# Designing a nanobody against a TfoX/Sxy family protein

The target was a TfoX/Sxy family protein from Algiphilus sp., or possibly one domain of it.

Target sequence: MNADLQFAQLVADQLSEWAPIRPRRMFGGVGLFREGRMFALVYDGALYFKCNAQNAAAFDAVQAPAFCYHRQGRTIALSYRQAPEAAIDDADDLRGWADHAWRAALSKSHDTN

Starting nanobody, numbered sequentially along the chain: QVKLEESGGGLVQAGGSLRLSCAASGSLSSFNGVGWFRQAPGKEREFVADIRIGDGKTYYADSVKGRFTIYRDNYKNTVYLQMNSLKPEDTAVYYCNAVDISRAREYWGQGTQVTVSS

Modelled complex:
């Protein structure tokens, strides 16, 4: 938990010129919120960005794993995909990924998993 | 739209106990997690405890471990926070929070006041 919070704070700091980001602990991980909406999360040392049809191809190109949620005997893949490690090392690249995730978080009721 | 309603707050002497309830207008099973935050006057809102709905795993802030217990009632669409061995430092407005990761949304109740007198 504390390591994920520290990592989430690092990500928020790297994104500070893009937007104010609030890390918030939640059920074993850390959500990253902009303007009250979660666009990313950190869980078990990995960063995941919200995705939709418009940014999915970039994640597919690097075979990024989906974040999975376990619900009583089933594994449900959520519409969040693991960020490439290279994105974390470059603030401009990270902002690009975050911006697309933010746009995905703003998507209307036609969201697909 | 989901509504969360807290109850069970009040005035209690140090060493006492209270149980907070968070009732949801929709099914709790539609959330990934439900939990509690608190805010004392002049301070930022801080995490207290939450429960992961899918498997019931619980998480606590260090300041409340061993004194507070979060649990879900399987028969009542409700999450509880049992608060034992209360201290004046626990005085705050307690907010229920629910998270729906798929929709990138969180929901907050309006809060319930807990006041612990010495």
């Amino acid at each position: 938990m504390n390591a994920d919070l520290q990592f989430a704070q690092l990500v928020a700091d790297q994104l500070s010129e893009w937007a104010p980001i609030r890390p918030r602990r939640m059920f074993g991980g850390v959500g990253l919120f902009r303007e009250g909406r979660m666009f990313a999360l950190v869980y078990d040392g990995a960063l995941y960005f919200k995705c939709n049809a418009q940014n999915a191809a970039a994640f597919d190109a690097v075979q990024a794993p989906a974040f999975c949620y376990h619900r009583q005997g089933r594994t449900i893949a959520l519409s969040y995909r693991q960020a490439p490690e290279a994105a974390i090392d470059d603030a401009d690249d990270l902002r690009g990924w975050a911006d697309h995730a933010w746009r995905a978080a703003l998507s209307k009721s036609h969201d697909t998993n | 739209q989901v509504k969360l309603e807290e109850s069970g707050g009040g005035l209690v002497q140090a060493g006492g106990s209270l149980r907070l309830s968070c009732a949801a207008s929709g099914s709790l099973s539609s959330f990934n997690g439900v939990g509690w935050f608190r805010q004392a006057p002049g301070k930022e809102r801080e995490f207290v405890a939450d429960i992961r709905i899918g498997d019931g795993k619980t998480y606590y802030a260090d300041s409340v471990k061993g004194r507070f217990t979060i649990y879900r009632d399987n028969y009542k669409n409700t999450v509880y926070l049992q608060m034992n061995s209360l201290k004046p430092e626990d005085t705050a407005v307690y907010y229920c929070n629910a998270v729906d990761i798929s929709r990138a949304r969180e929901y907050w109740g309006q809060g319930t006041q807990v006041t612990v007198s010495s």

All structures and effects below were predicted by modelling, and although plausible, none was measured.

## Step 1: Positions 29 and 106

Changing the binder's serine 29 to proline in CDR1 and glutamate 106 to histidine in CDR3 gave a poorer predicted binder, with no reliable pose. Ser29 had made a backbone hydrogen bond to target Arg71, while Glu106 had formed a salt bridge with target Arg24 and rested against Phe33. Proline restricts the backbone and histidine lacks the negative charge, so either could have been responsible. The starting design was retained.

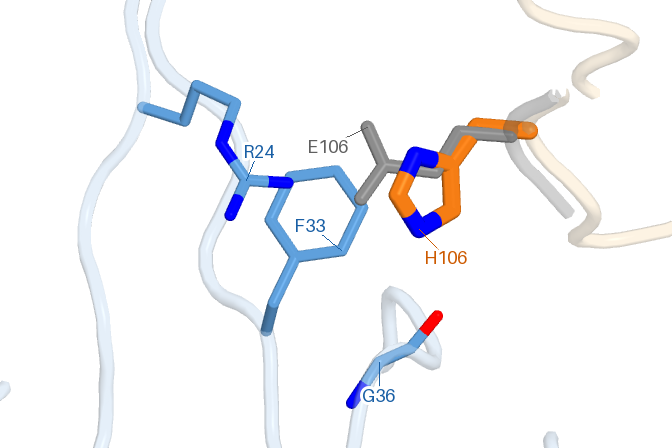
Glutamate 106 to histidine, overlaid on the earlier pose, with the old side chain gray, the new one orange and target Arg24, Phe33 and Gly36 blue. Each close-up shows one of several predicted models, with close polar atoms joined by dashes; only those that persist from model to model count as bonds in the text.

## Step 2: Positions 32, 59, 102 and 104

Asparagine 32 to isoleucine (CDR1), tyrosine 59 to tryptophan (CDR2), serine 102 to phenylalanine and alanine 104 to tyrosine (both CDR3) together improved the modelled interface. This became the best design so far.

Where Ala104 had only grazed the target, Tyr104 lay against its Met38 and Tyr80 and paired with the Met38 backbone. Binder Arg103 and Glu106 added backbone hydrogen bonds to target Arg37 and Gly36, suggesting a better seated CDR3. Ile32 stayed on target Phe27 but lost contact with Tyr69, and Trp59 covered target Phe27 and Gly28 as tyrosine had. Phe102 gave up serine's bond to target Lys50 and found no stable partner. No single substitution could be given the credit.

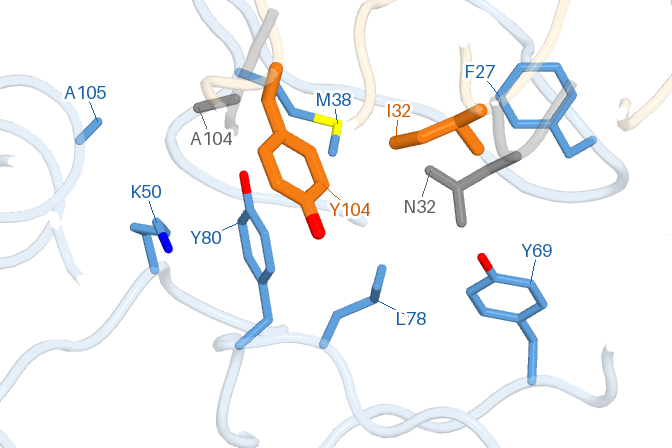
Alanine 104 to tyrosine and asparagine 32 to isoleucine, with target Phe27, Met38, Tyr69 and Tyr80.

## Step 3: Positions 52 and 55

With arginine 52 to methionine and aspartate 55 to leucine, both in CDR2, predicted affinity was higher, and both were carried forward.

Asp55 had scarcely reached target His70. Leu55 nestled among the target's Tyr69, His70, Arg71, Arg74 and Ile76 and made a backbone hydrogen bond to Arg71. Met52 kept arginine's contact with target Tyr69 and added Ile76, while binder Gly54 gained a backbone bond to target Arg74. Despite its arginines, this patch seemed to suit nonpolar groups, which can lie along the hydrocarbon stems of those side chains.

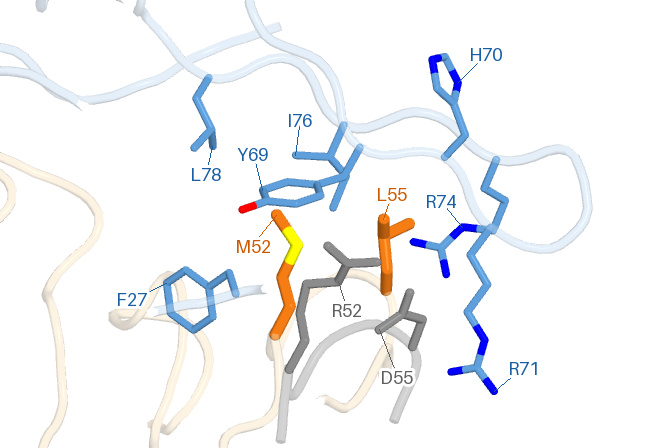
Aspartate 55 to leucine and arginine 52 to methionine, with target Tyr69, His70, Arg71, Arg74 and Ile76.

## Step 4: Positions 50, 55, 104 and 105

Aspartate 50 to threonine and leucine 55 to methionine in CDR2, with tyrosine 104 to histidine and arginine 105 to valine in CDR3, were predicted to be very harmful and were discarded. No dependable pose emerged.

Asp50 had touched target Met26 and Phe27 and hydrogen-bonded to the Phe27 backbone. Tyr104 had by now reached target Lys50 and Asp111 too. Shortening these side chains while reshaping Leu55 may have disturbed several anchors at once. Valine removed a positive charge near target Arg37, but its own effect could not be separated.

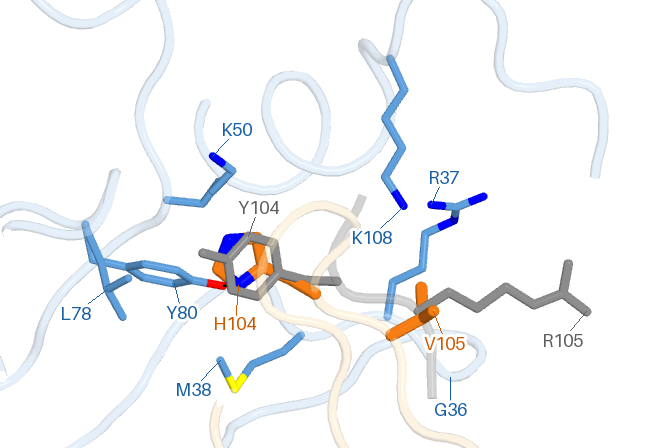
Tyrosine 104 to histidine and arginine 105 to valine, with target Arg37, Met38, Lys50 and Tyr80.

## Step 5: Position 56

Glycine 56 to aspartate in CDR2 lowered predicted affinity and was dropped. The position kept its backbone hydrogen bond to target Arg71, but the acid gained no salt bridge. Binder Gly54 lost its bond to target Arg74, and binder Ile101 and Phe102 left the target's C-terminal tail. Glycine's flexibility may have helped this loop fit.

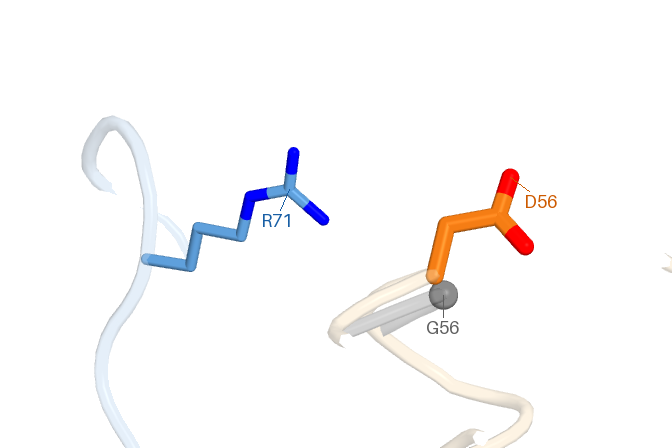
Glycine 56 to aspartate, with target Arg71.

## Step 6: Positions 54 and 59

After glycine 54 to asparagine and tryptophan 59 to leucine, both in CDR2, the modelled interface deteriorated sharply and the binder could not be placed with confidence. Gly54 had bonded through its backbone to target Arg74, and Trp59 had spread over target Phe27, Gly28 and Tyr69. Leucine offers less surface than an indole ring, and asparagine might have crowded the turn. Neither was kept.

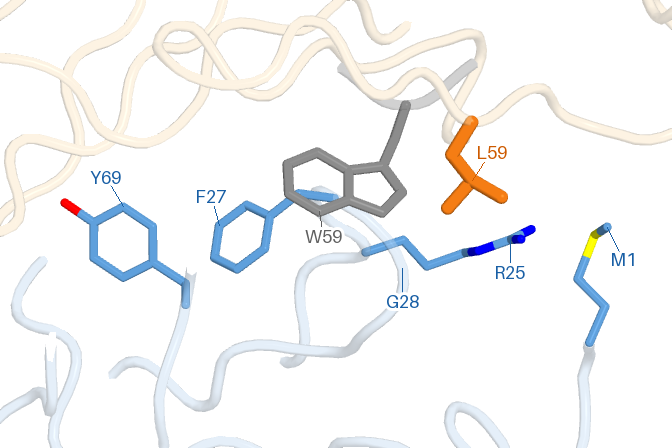
Tryptophan 59 to leucine, with target Phe27, Gly28 and Tyr69.

## Step 7: Position 55

Leucine 55 to alanine made a poorer predicted binder, so leucine stayed. Alanine merely brushed target His70 and Arg71, giving up leucine's packing across the patch and its backbone bond to Arg71. Binder Gly54 also let go of target Arg74. This lone substitution suggested that leucine's bulk both filled the site and steadied the loop.

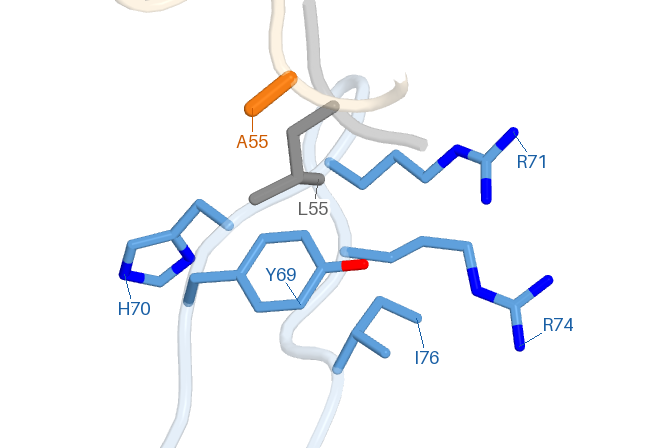
Leucine 55 to alanine, with target Tyr69, His70, Arg71, Arg74 and Ile76.

## Step 8: Positions 57 and 106

Lysine 57 to aspartate in CDR2, paired with glutamate 106 to leucine in CDR3, brought much lower predicted affinity and was rejected.

Lys57 had simply leaned on target Arg71, whereas Asp57 formed a salt bridge with it and a hydrogen bond to Tyr69. However, binder Gly54 and Leu55 lost their backbone bonds. Leu106 kept the contact with target Phe33 and the backbone bond to Gly36 but could not pair with Arg24, which also parted from the binder's framework Phe37. The new salt bridge apparently did not repay these losses.

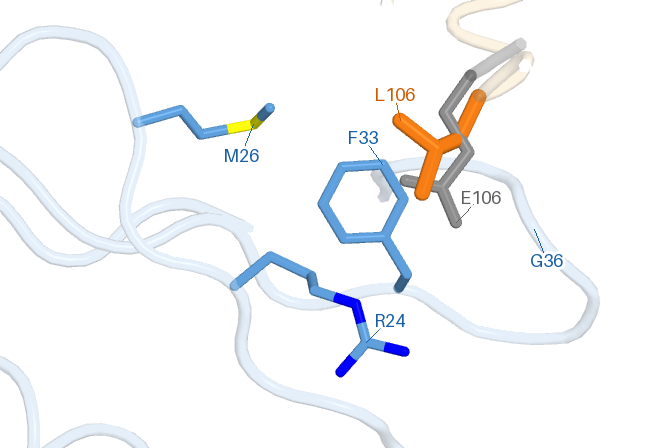
Glutamate 106 to leucine, with target Arg24, Phe33 and Gly36.

## Step 9: Position 57

On its own, lysine 57 to tyrosine was predicted to be harmful, and lysine was retained. Tyr57 still lay against target Arg71 and added a hydrogen bond to its backbone. Yet binder Gly54 and Leu55 again lost their backbone bonds, and Leu55 slipped off target Tyr69. As with aspartate, a new bond here seemed to come at the neighbours' expense.

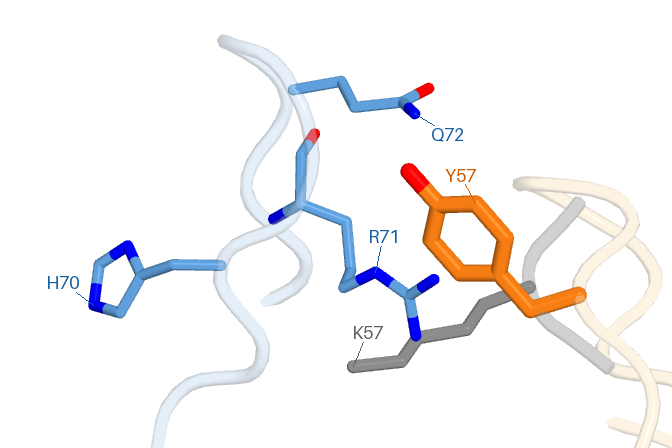
Lysine 57 to tyrosine, with target His70, Arg71 and Gln72.

## Step 10: Positions 50, 55, 102 and 106

The next variant combined aspartate 50 to tyrosine, leucine 55 to valine, phenylalanine 102 to tyrosine and glutamate 106 to lysine. It was a far poorer predicted binder, lacked a credible pose and was set aside.

Tyrosine put a large ring where Asp50 had met the target's Phe27 backbone, valine had less reach than Leu55, and lysine reversed the charge facing target Arg24. Phe102 had touched only target His110. The blame could not be apportioned.

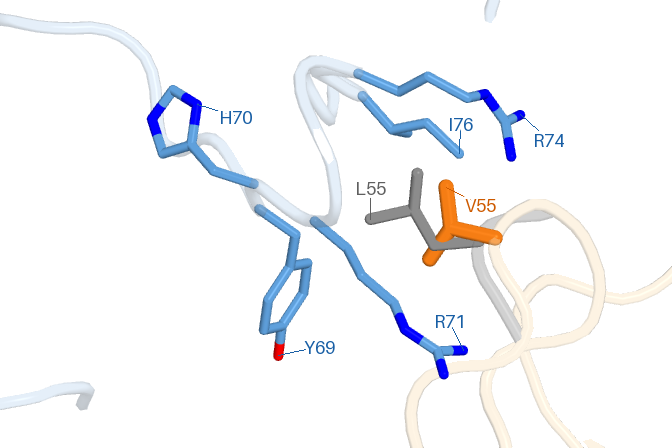
Leucine 55 to valine, overlaid on the earlier pose, with target Tyr69, His70, Arg71, Arg74 and Ile76.

## Step 11: Positions 33 and 102

Glycine 33 to tyrosine in CDR1 and phenylalanine 102 to lysine in CDR3 made the modelled interface deteriorate greatly, and neither went forward.

Gly33 had sat just within reach of target Phe27. Tyr33 pressed against target Arg24 and Met26 and bonded to the Phe27 backbone, and the whole binder shifted. Binder Asp50 left target Phe27 for a salt bridge with Arg24, Gly54 lost its bond to target Arg74, and Lys102 held no lasting contact. The ring may have displaced an arrangement that glycine left room for.

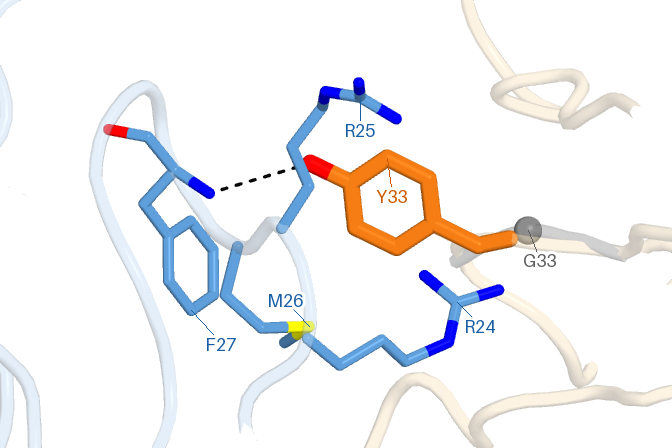
Glycine 33 to tyrosine, with the old binder overlaid on the new pose, beside target Arg24, Met26 and Phe27.

## Step 12: Position 105

Arginine 105 to threonine in CDR3 gave much higher predicted affinity and became the best design so far. Arg105 had placed a positive charge beside target Arg37, whereas Thr105 only skimmed Gly36 and Arg37, so relief of repulsion was the likely benefit.

The target's C-terminal tail also engaged differently. Binder Phe31 made a backbone hydrogen bond to its Asn113, and Ile101 made one to Ser109 and rested on Thr112. Binder Phe102 moved from target His110 to Lys108 and Ser109.

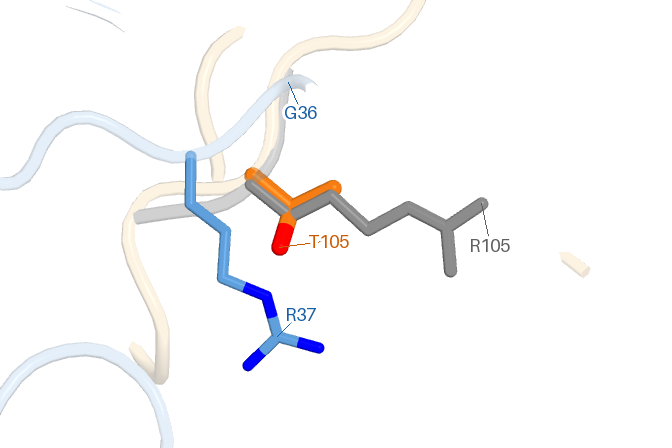
Arginine 105 to threonine, with target Gly36 and Arg37.

## Step 13: Positions 101 and 102

Isoleucine 101 to threonine and phenylalanine 102 to lysine, at the tip of CDR3, were predicted to be very harmful and were not adopted.

Ile101 had lain along the target's Asp111, Thr112 and Asn113, but Thr101 only grazed His110. Lys102 still touched target Lys108, now bringing like charges together. Both positions lost their backbone bonds to target Ser109, and binder Phe31 released Asn113. Reduced nonpolar surface and fresh repulsion probably loosened the tail.

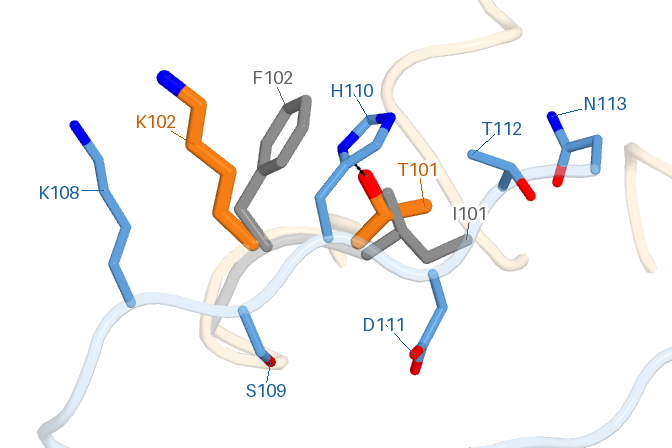
Phenylalanine 102 to lysine and isoleucine 101 to threonine, with the target's tail from Lys108 to Asn113.

## Step 14: Position 99

Predicted affinity was far lower with valine 99 to tyrosine in CDR3, and the pose became uncertain. Val99, initially against target Met26 and Phe27, had by this stage settled on Phe33. A tyrosine ring was probably too large for that space, and valine stayed.

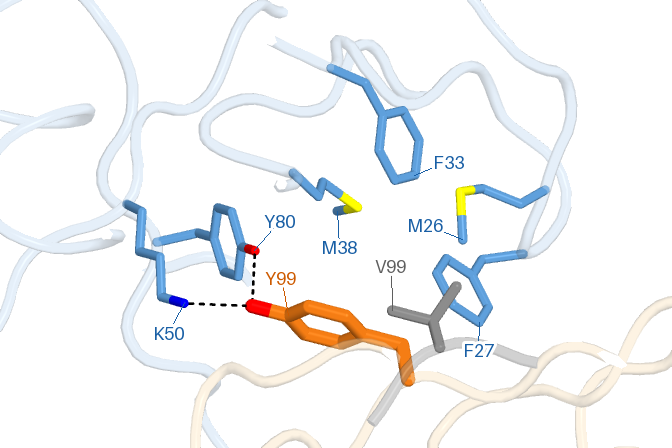
Valine 99 to tyrosine, with target Met26, Phe27, Phe33 and Met38.

## Step 15: Positions 32 and 106

Isoleucine 32 to serine with glutamate 106 to glycine yielded a much poorer predicted binder that had no trustworthy pose, so both were dropped. Ile32 had covered target Phe27 and Leu78, a greasy surface ill suited to a small hydroxyl. Glycine removed the side chain that had paired with target Arg24 and touched Phe33. Either loss might have sufficed.

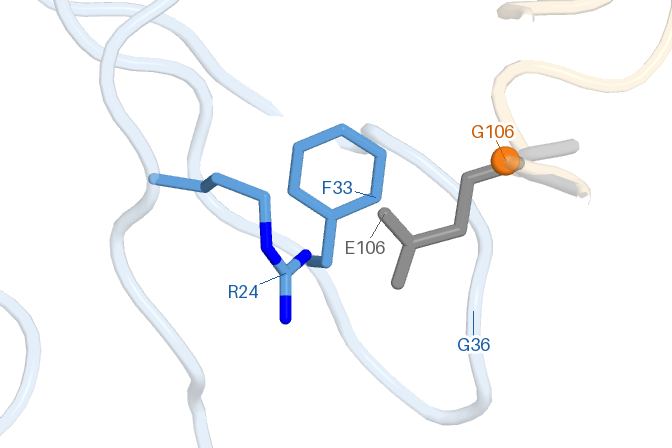
Glutamate 106 to glycine, overlaid on the earlier pose, with target Arg24, Phe33 and Gly36.

## Step 16: Positions 99 and 101

When valine 99 to threonine was combined with isoleucine 101 to glutamine, the modelled interface deteriorated severely, leaving no convincing pose. Threonine resembles valine in shape but would bring a hydroxyl to target Phe33, while glutamine replaced the branched hydrocarbon along the target's tail. Burying polar groups without partners may have been costly. The pair was discarded.

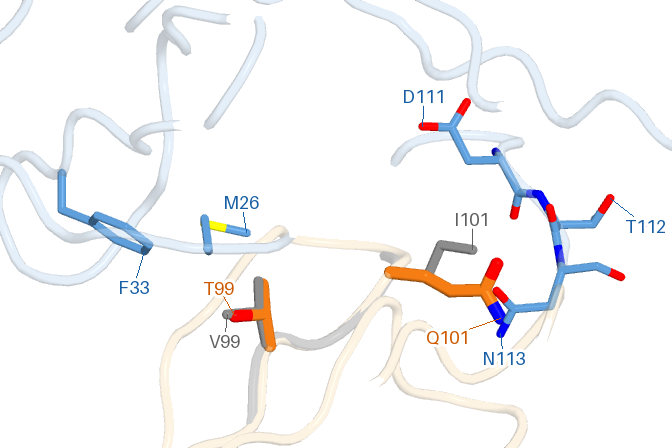
Isoleucine 101 to glutamine and valine 99 to threonine, overlaid on the earlier pose, with target Phe33, Asp111, Thr112 and Asn113.

## Step 17: Position 54

Glycine 54 to valine in CDR2 was predicted to be strongly harmful and was not kept. Val54 preserved the backbone bond to target Arg74 and reached Ile76, but binder Met52 lost its own contact with Ile76. Farther away, binder Ser29 and Phe31 lost their backbone bonds to target Asn113. The local contacts did not explain so large an effect, though this turn may have needed glycine's backbone freedom.

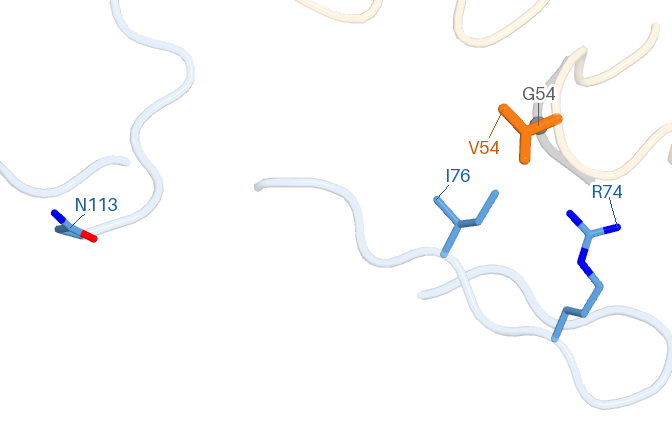
Glycine 54 to valine, with target Arg74, Ile76 and Asn113.

## Step 18: Positions 102 and 106

Phenylalanine 102 to leucine and glutamate 106 to arginine, both in CDR3, left predicted affinity much lower and the pose unresolved. Leucine offered target Lys108 no aromatic face, and arginine set a positive charge where a salt bridge to target Arg24 had been. The charge reversal was a plausible cause, though it was not tested alone. Neither substitution was retained.

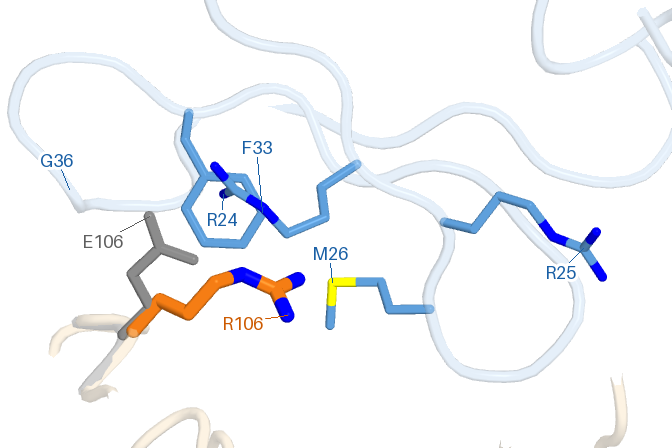
Glutamate 106 to arginine, overlaid on the earlier pose, with target Arg24, Phe33 and Gly36.

## The resulting design

The best design overall came from step 12 and carried the substitutions of steps 2, 3 and 12: Ile32, Met52, Leu55, Trp59, Phe102, Tyr104 and Thr105. It was a far better predicted binder than the starting nanobody, with a confidently modelled interface.

Final sequence: QVKLEESGGGLVQAGGSLRLSCAASGSLSSFIGVGWFRQAPGKEREFVADIMIGLGKTWYADSVKGRFTIYRDNYKNTVYLQMNSLKPEDTAVYYCNAVDIFRYTEYWGQGTQVTVSS

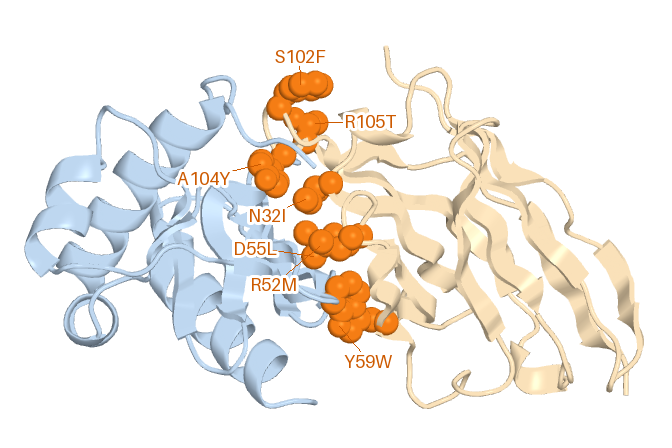
The final complex, with the target pale blue, the binder pale orange and the side chains that differ from the start as orange spheres.

## What this target wants from a binder

Around target Phe27, the predictions favored nonpolar cover from binder Ile32 and Trp59, with Asp50 bonding to the target's backbone and Gly33 leaving room. On the target patch from Tyr69 to Ile76, they favored Met52 and a full-sized Leu55, flanked by glycines at 54 and 56, with Lys57 left alone.

In CDR3, they favored a compact Val99 against target Phe33, an aromatic Tyr104 over target Met38 and Tyr80, and hydrophobic Ile101 and Phe102 along the target's tail. Binder Glu106 supplied the acid for target Arg24, which framework Phe37 and Trp108 also contacted. Every variant that replaced this glutamate fared worse, although each carried other substitutions. The clearest single predicted gain came from a small, neutral residue at binder position 105, beside target Arg37.

The predictions argued against positive charge at binder positions 102, 105 and 106, bulk at 33, 54 and 99, and smaller or polar replacements for the hydrophobic anchors. Support was firmest at 54, 55, 56, 57, 99 and 105, where substitutions were tried singly. An extra hydrogen bond or salt bridge did not help the modelled interface when neighbouring backbone bonds were lost along with it.